The target is the septation protein SpoVG from Phytoplasma.

Target sequence: MGTFENEDSQSNLQVTNVKVNLYPNSKTRLRGKASITLNDCFVVHGIKIIEGERSLFIAMPSTKNSKGVYIDIAHPITQETRQMIEEECKKVFQEVTENNSQLEGNGPIEDDILSV

Starting nanobody, numbered sequentially along its chain: EVQLVESGGGLVQAGGSLRLFCAASGFSLSDYNVAWLRQAPGKRREWVAYIDVLEETGYADSVRDRFTISRDNAKNTVSLQMNSLKPEDTAIYFCAARGGRFSGIQEREDYYQHWGQGTQVTVSS

The predicted pose of the binder on its target:
Amino acid sequence: MGTFENEDSQSNLQVTNVKVNLYPNSKTRLRGKASITLNDCFVVHGIKIIEGERSLFIAMPSTKNSKGVYIDIAHPITQETRQMIEEECKKVFQEVTENNSQLEGNGPIEDDILSV
Amino acid sequence: EVQLVESGGGLVQAGGSLRLFCAASGFSLSDYNVAWLRQAPGKRREWVAYIDVLEETGYADSVRDRFTISRDNAKNTVSLQMNSLKPEDTAIYFCAARGGRFSGIQEREDYYQHWGQGTQVTVSS
């Protein structure tokens, strides 16, 4: 049996779980909020999923200080980590949206089989 | 060719009102967080107001309840309505923007990527 002192010094942050809450009736471009679990041991709540002009993007959770200034309270400091978190959140957003597609009603058409 | 241009500055009596505009050209503000900052003579530039891509707003304590920031994405502008102006509000007012996906502290100058040239506001007693 080997020792774990030398096993995997894990230099990479990994998203190990994502939960997405949808906001389909939002009056803004907010489409959902995500919670992510990092390396099975740390959770970040309140990640915003926003409809941009060309694609969805995320904004990290923030708090408003006494001056009314928003300060991001948890965020990546590298582009690679930001992209990884963004892609994982967007992937689960799509999965959740697809699972709810039947609730959005009757697909645009289920074409009547036109007898004409 | 990416530009922010402020307008609406001028001379106004204390107690008066003024509306500043920040117009973007060469890019769309709709996915950007936007702030107004100001610099009085001999002072550091200070944050005044902020509006994010979801239209959440924040204000410095010195202008809370007197200033209102708003955005009009169809016109590609952000504006700052300034009421009950005081001589202490005299400054050059700058519009600044950063893409909404980027994290940071919105009251810090180094958060912002795009800047206008500034517009002078002078409040006389």

Every structure and every effect on binding described here is computed rather than measured.

## Design 1: S103M

The binder's Ser103, in CDR3, hydrogen-bonds to target Asp72 and rests against His75. S103M is predicted to impair binding, so the parent, meaning the best design so far, stays unchanged. Methionine touches target Ala59 instead, which probably does not repay the lost hydrogen bond.

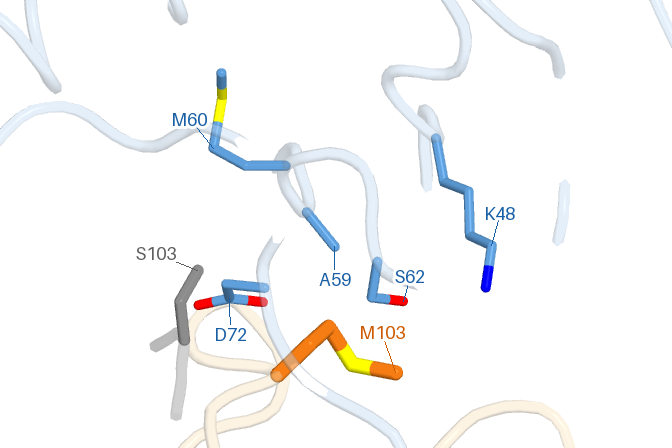
S103M, with the old side chain in gray overlaid on the new in orange, and target Ala59 and Asp72 among the residues in blue. Only one of the repeated predictions is pictured each time, with dashes for its possible hydrogen bonds; the text follows the consensus of the predictions, so the two can differ.

## Design 2: G104S

Neighboring Gly104 hydrogen-bonds through its backbone to target Asp72. With G104S, predicted binding deteriorates versus the parent. The bond survives and adjacent binder residues gain bonds to target Met60 and Tyr70, so the contacts do not explain the loss. The loop may need glycine's backbone freedom.

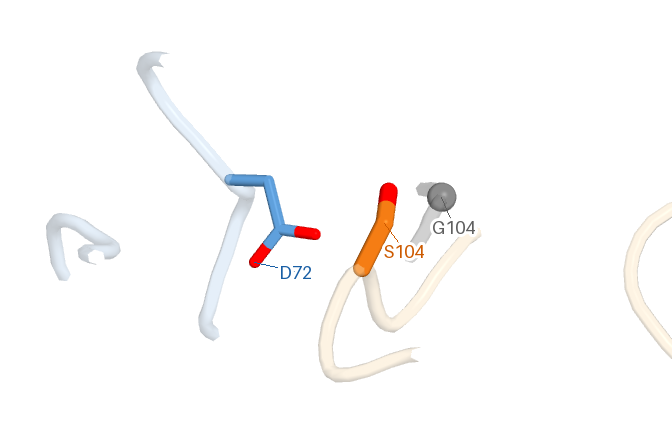
G104S beside target Asp72.

## Design 3: G104A+E107Y

This design changes Gly104, bonded to target Asp72, and CDR3's Glu107, which forms a salt bridge with target Lys67 and touches Val69. Judged against the parent, G104A+E107Y confers diminished predicted binding. Alanine keeps the backbone bond, while tyrosine lies against target Val69 and Ile71 without the salt bridge. Either substitution could be responsible.

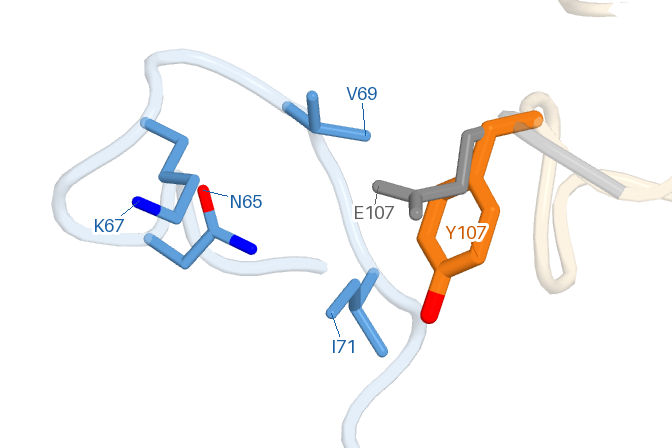
E107Y with target Lys67, Val69 and Ile71.

## Design 4: Y50A+Y59D

In CDR2, Tyr50 packs against target Tyr70, and Tyr59 grazes target Lys67. Y50A+Y59D is expected to weaken binding. Asp59 gains a backbone hydrogen bond with Lys67, and other binder residues engage Tyr70, but Ala50 makes no stable contact. The lost aromatic packing may outweigh those gains, though neither substitution is tested alone.

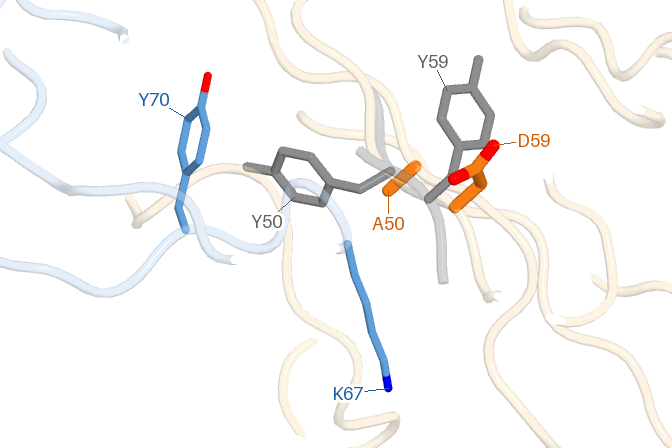
Y50A+Y59D with target Lys67 and Tyr70.

## Design 5: S103I

Ser103, which contacts target Asp72 and His75, now becomes a branched hydrophobic residue. With S103I, modelled binding falls below the parent's. Isoleucine touches target Ala59, Ser62, Tyr70 and Asp72, but like methionine it lacks a hydroxyl, again suggesting that serine's hydrogen bond matters in this parent.

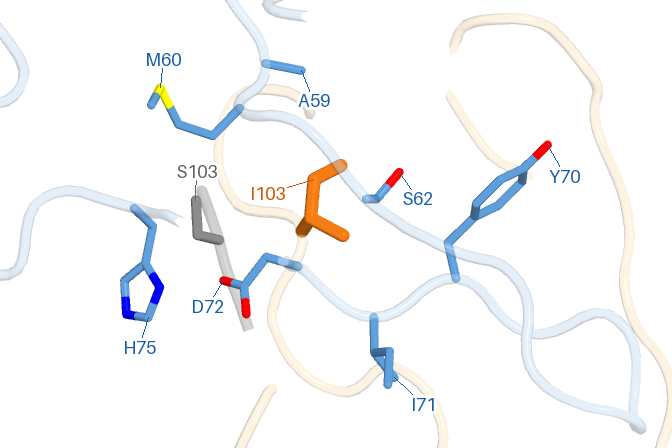
S103I among target Ala59, Ser62, Tyr70 and Asp72.

## Design 6: F102N

CDR3's Phe102 only brushes target Asp72 and Arg82. Compared with the parent, F102N confers essentially no change in predicted binding and is not kept. Asparagine settles against Asp72, and the ring it replaces apparently contributes little here.

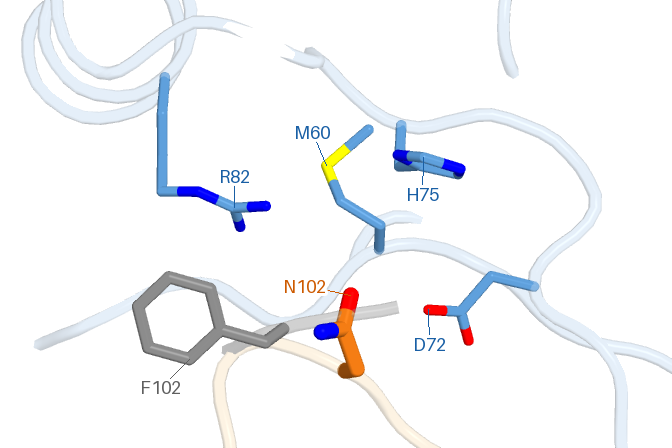
F102N, old and new overlaid, near target Asp72, His75 and Arg82.

## Design 7: D31E

CDR1's Asp31 forms a salt bridge with target Arg29, hydrogen-bonds to the backbone of Glu53, and touches Gly52 and Phe57. D31E is predicted to impair binding severely. The resulting pose is too uncertain for its contacts to be read. Since the charge is unchanged, the site plausibly depends on aspartate's shorter reach.

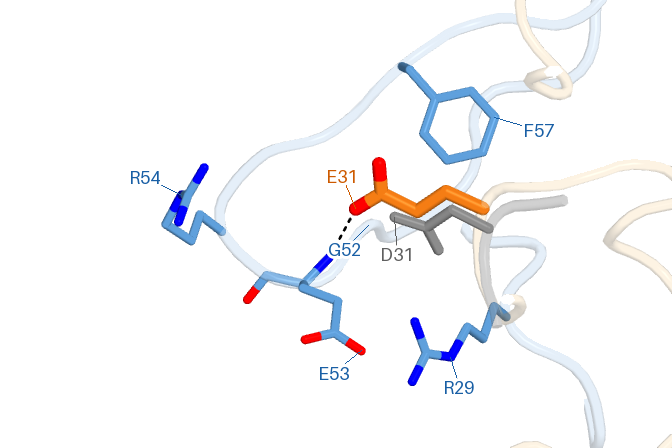
D31E with target Arg29, Gly52, Glu53 and Phe57.

## Design 8: G104S+E107D

Gly104, bonded to target Asp72, changes together with Glu107, the partner of target Lys67 and Val69. With G104S+E107D, computed binding declines versus the parent. All these contacts persist, leaving no visible cause, although Design 2 suggests that the serine could suffice.

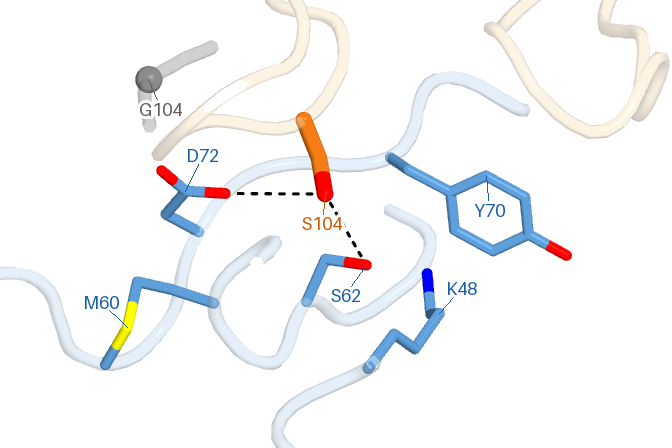
G104S, old and new overlaid, near target Ser62, Tyr70 and Asp72.

## Design 9: G58N

CDR2's Gly58 makes only glancing contact with target Gly68. Judged against the parent, G58N confers greatly diminished predicted binding. Asparagine's contact is just as slight and does not account for the drop. Glycine may permit a local shape that asparagine disturbs.

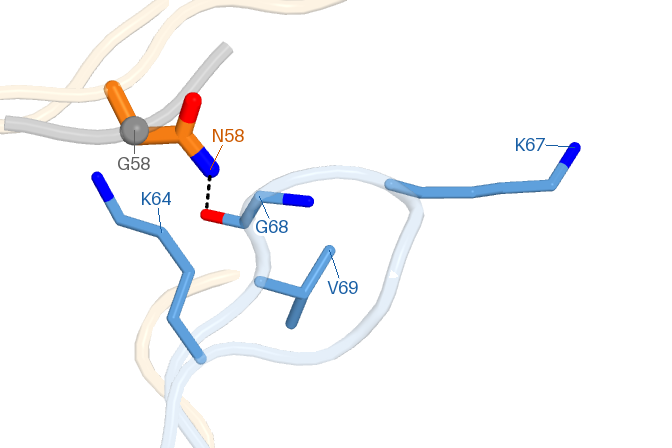
G58N near target Lys67, Gly68 and Val69.

## Design 10: S30Y

CDR1's Ser30 hydrogen-bonds to target Glu53 and, through its backbone, to target Arg29. S30Y is predicted to improve binding, and this design becomes the parent. Tyrosine gives up the Glu53 bond but keeps the backbone one and lies across target Arg29, Gly52 and Glu53. The binder's Val53 also gains a backbone bond to Arg29. Broader packing probably outweighs both the lost bond and a new approach of like charges between binder Asp31 and target Glu53.

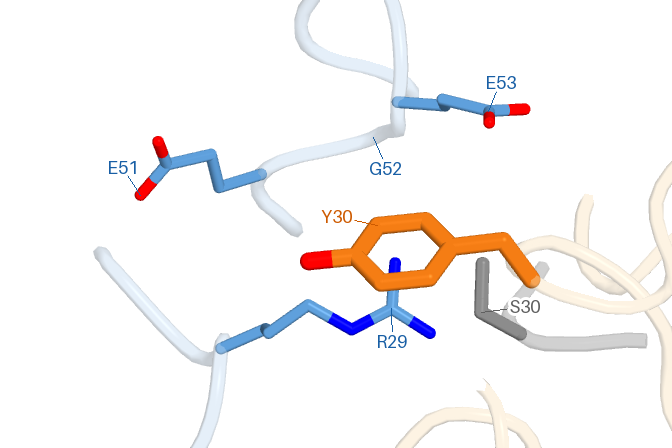
S30Y with target Arg29, Gly52 and Glu53.

## Design 11: E107D

Glu107, paired with target Lys67 and touching Val69, is now shortened on its own. With E107D, predicted binding holds roughly steady, and the parent keeps glutamate. Aspartate makes no lasting target contact, which suggests that this salt bridge is dispensable.

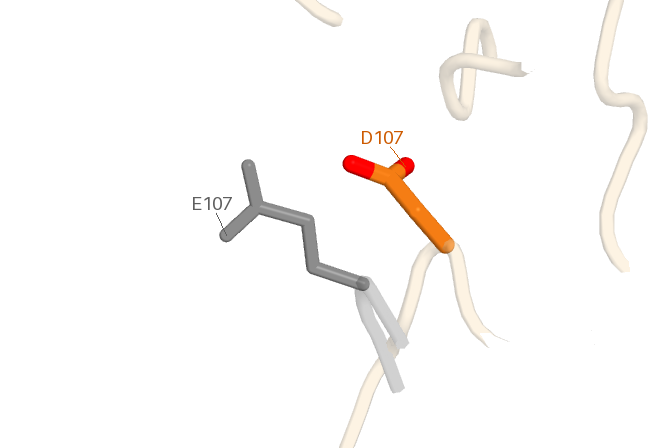
E107D, old and new overlaid, with no target residue near enough to draw.

## Design 12: R101F+Q106R

In CDR3, Arg101 touches target Phe57 and forms a salt bridge with Glu86, but sits near the target's positive Arg82. The binder's Gln106 skims target Val69 and Tyr70. Against the parent, R101F+Q106R confers improved predicted binding, and both substitutions are carried forward.

Phe101 nestles among target Ile58, Met60, Pro76 and Arg82 and makes a backbone-to-backbone bond with Met60, while Arg106 hardly reaches target Ile71. Hydrophobic packing and relief of repulsion are plausible causes, though the substitutions are not tested separately. Nearby contacts shift too: the binder's Phe102 takes over packing against target Asp72 and His75, and Ser103 now bonds to Asp72 through its backbone instead of its hydroxyl.

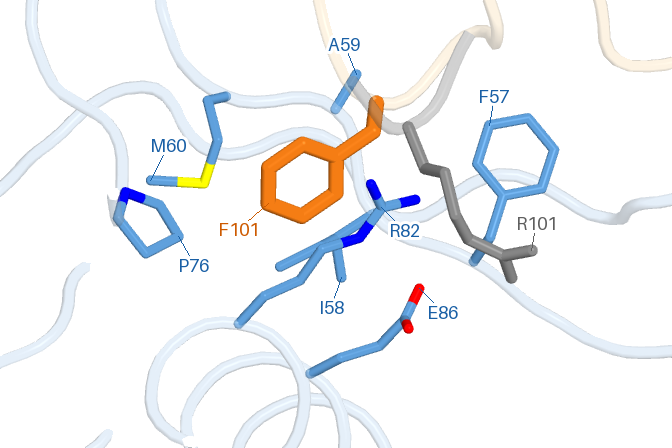
R101F among target Ile58, Met60, Pro76, Arg82 and Glu86.

## Design 13: I105Y

CDR3's Ile105 leans on target Val69 and shares a backbone hydrogen bond with Tyr70. I105Y is expected to impair binding. Tyrosine keeps that bond but packs against target Ile71 and Asp72 instead, and binder Ser103 loses its bond to Asp72. The larger ring may displace the loop.

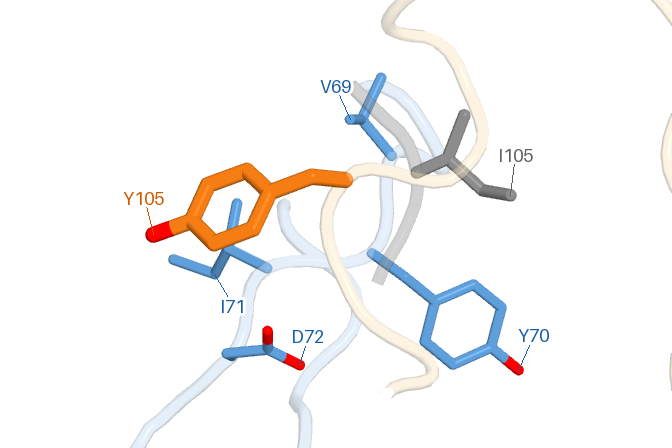
I105Y with target Val69, Tyr70, Ile71 and Asp72.

## Design 14: G104V

Gly104, with its backbone bond to target Asp72, now receives a branched side chain. With G104V, predicted binding deteriorates sharply versus the parent. Valine touches target Ile71 and Asp72, but the backbone bond disappears, as do the bonds from binder Ile105 to target Tyr70 and binder Tyr111 to Asp72. Bulk here probably disrupts the surrounding network.

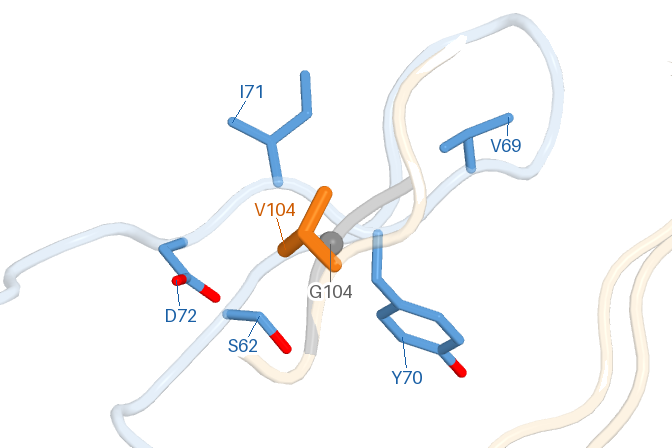
G104V beside target Tyr70, Ile71 and Asp72.

## Design 15: G100V+S103Y

CDR3's Gly100 lightly contacts target Phe57, Ile58 and Ala59, while Ser103 has its backbone bond to target Asp72. Judged against the parent, G100V+S103Y confers much weaker modelled binding. Val100 meets Phe57, and Tyr103 trades the bond for packing against target Met60, Asp72, His75 and Pro76. The binder's Asp31 and Val53 lose contact with Phe57, and its Phe101 with Ile58. Crowding is a possible cause, but neither substitution can be singled out.

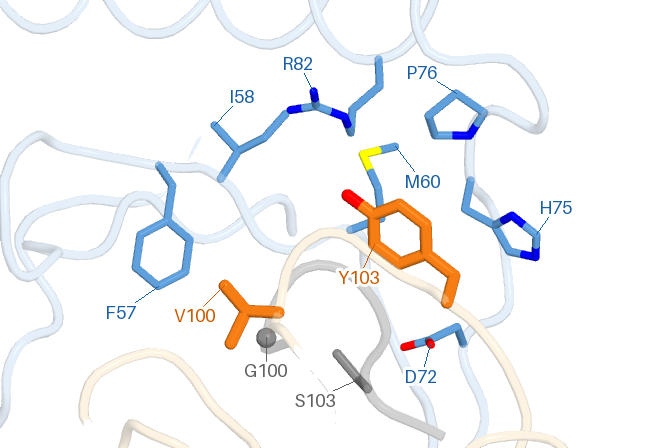
G100V+S103Y, old and new overlaid, with target Phe57, Met60, Asp72 and His75.

## Design 16: S103F

The parent's Ser103 still holds target Asp72 only through its backbone. S103F is predicted to improve binding and is kept. The bond is lost, but the ring packs against target Lys48, Ile50 and Ala59, and binder Leu54 also reaches Lys48. Phenylalanine probably fills this patch better than methionine or isoleucine, which were also tried when serine's hydroxyl still had a partner. Tyrosine, combined with G100V, occupies a different site.

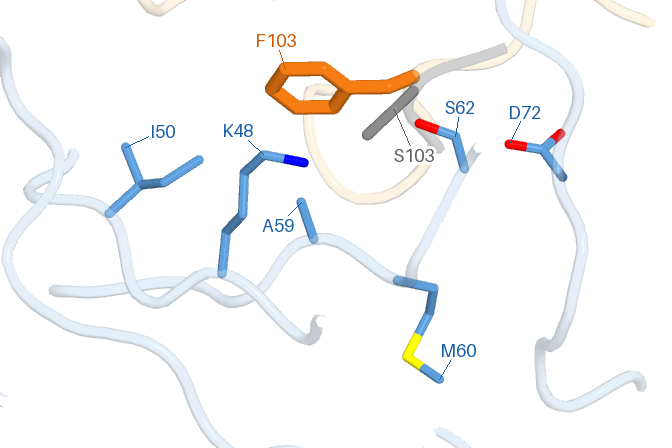
S103F with target Lys48, Ile50 and Ala59.

## The resulting design

The best design overall is S30Y+R101F+S103F+Q106R, predicted to bind far better than the starting nanobody, with a confidently modelled interface.

Final sequence: EVQLVESGGGLVQAGGSLRLFCAASGFSLYDYNVAWLRQAPGKRREWVAYIDVLEETGYADSVRDRFTISRDNAKNTVSLQMNSLKPEDTAIYFCAARGGFFFGIREREDYYQHWGQGTQVTVSS

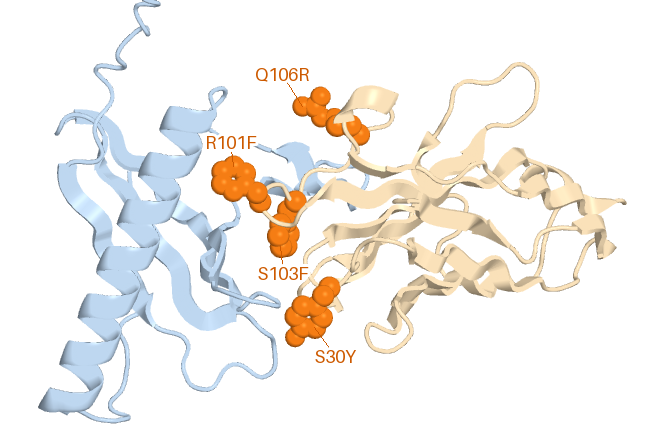
The whole final complex, with the target pale blue, the binder pale orange and the substituted side chains as orange spheres.

## What this target wants

The predictions favor aromatic side chains at three binder positions: Tyr30 across target Arg29, Gly52 and Glu53, Phe103 against target Lys48, Ile50 and Ala59, and Phe101, tested only alongside Arg106, among target Ile58, Met60, Pro76 and Arg82. They also favor keeping the binder's short, acidic Asp31 for target Arg29, and its Gly104 and Ile105 for backbone bonds to target Asp72 and Tyr70. The binder's Trp47, Tyr50, Val53 and Leu54 supply further hydrophobic packing.

They disfavor lengthening Asp31, enlarging Ile105 to tyrosine, replacing Gly58 or Gly104, and the pairs Y50A+Y59D and G100V+S103Y. Extra contacts alone are a poor guide: added bulk appears to help where it reaches open target surface while leaving neighboring interactions largely in place.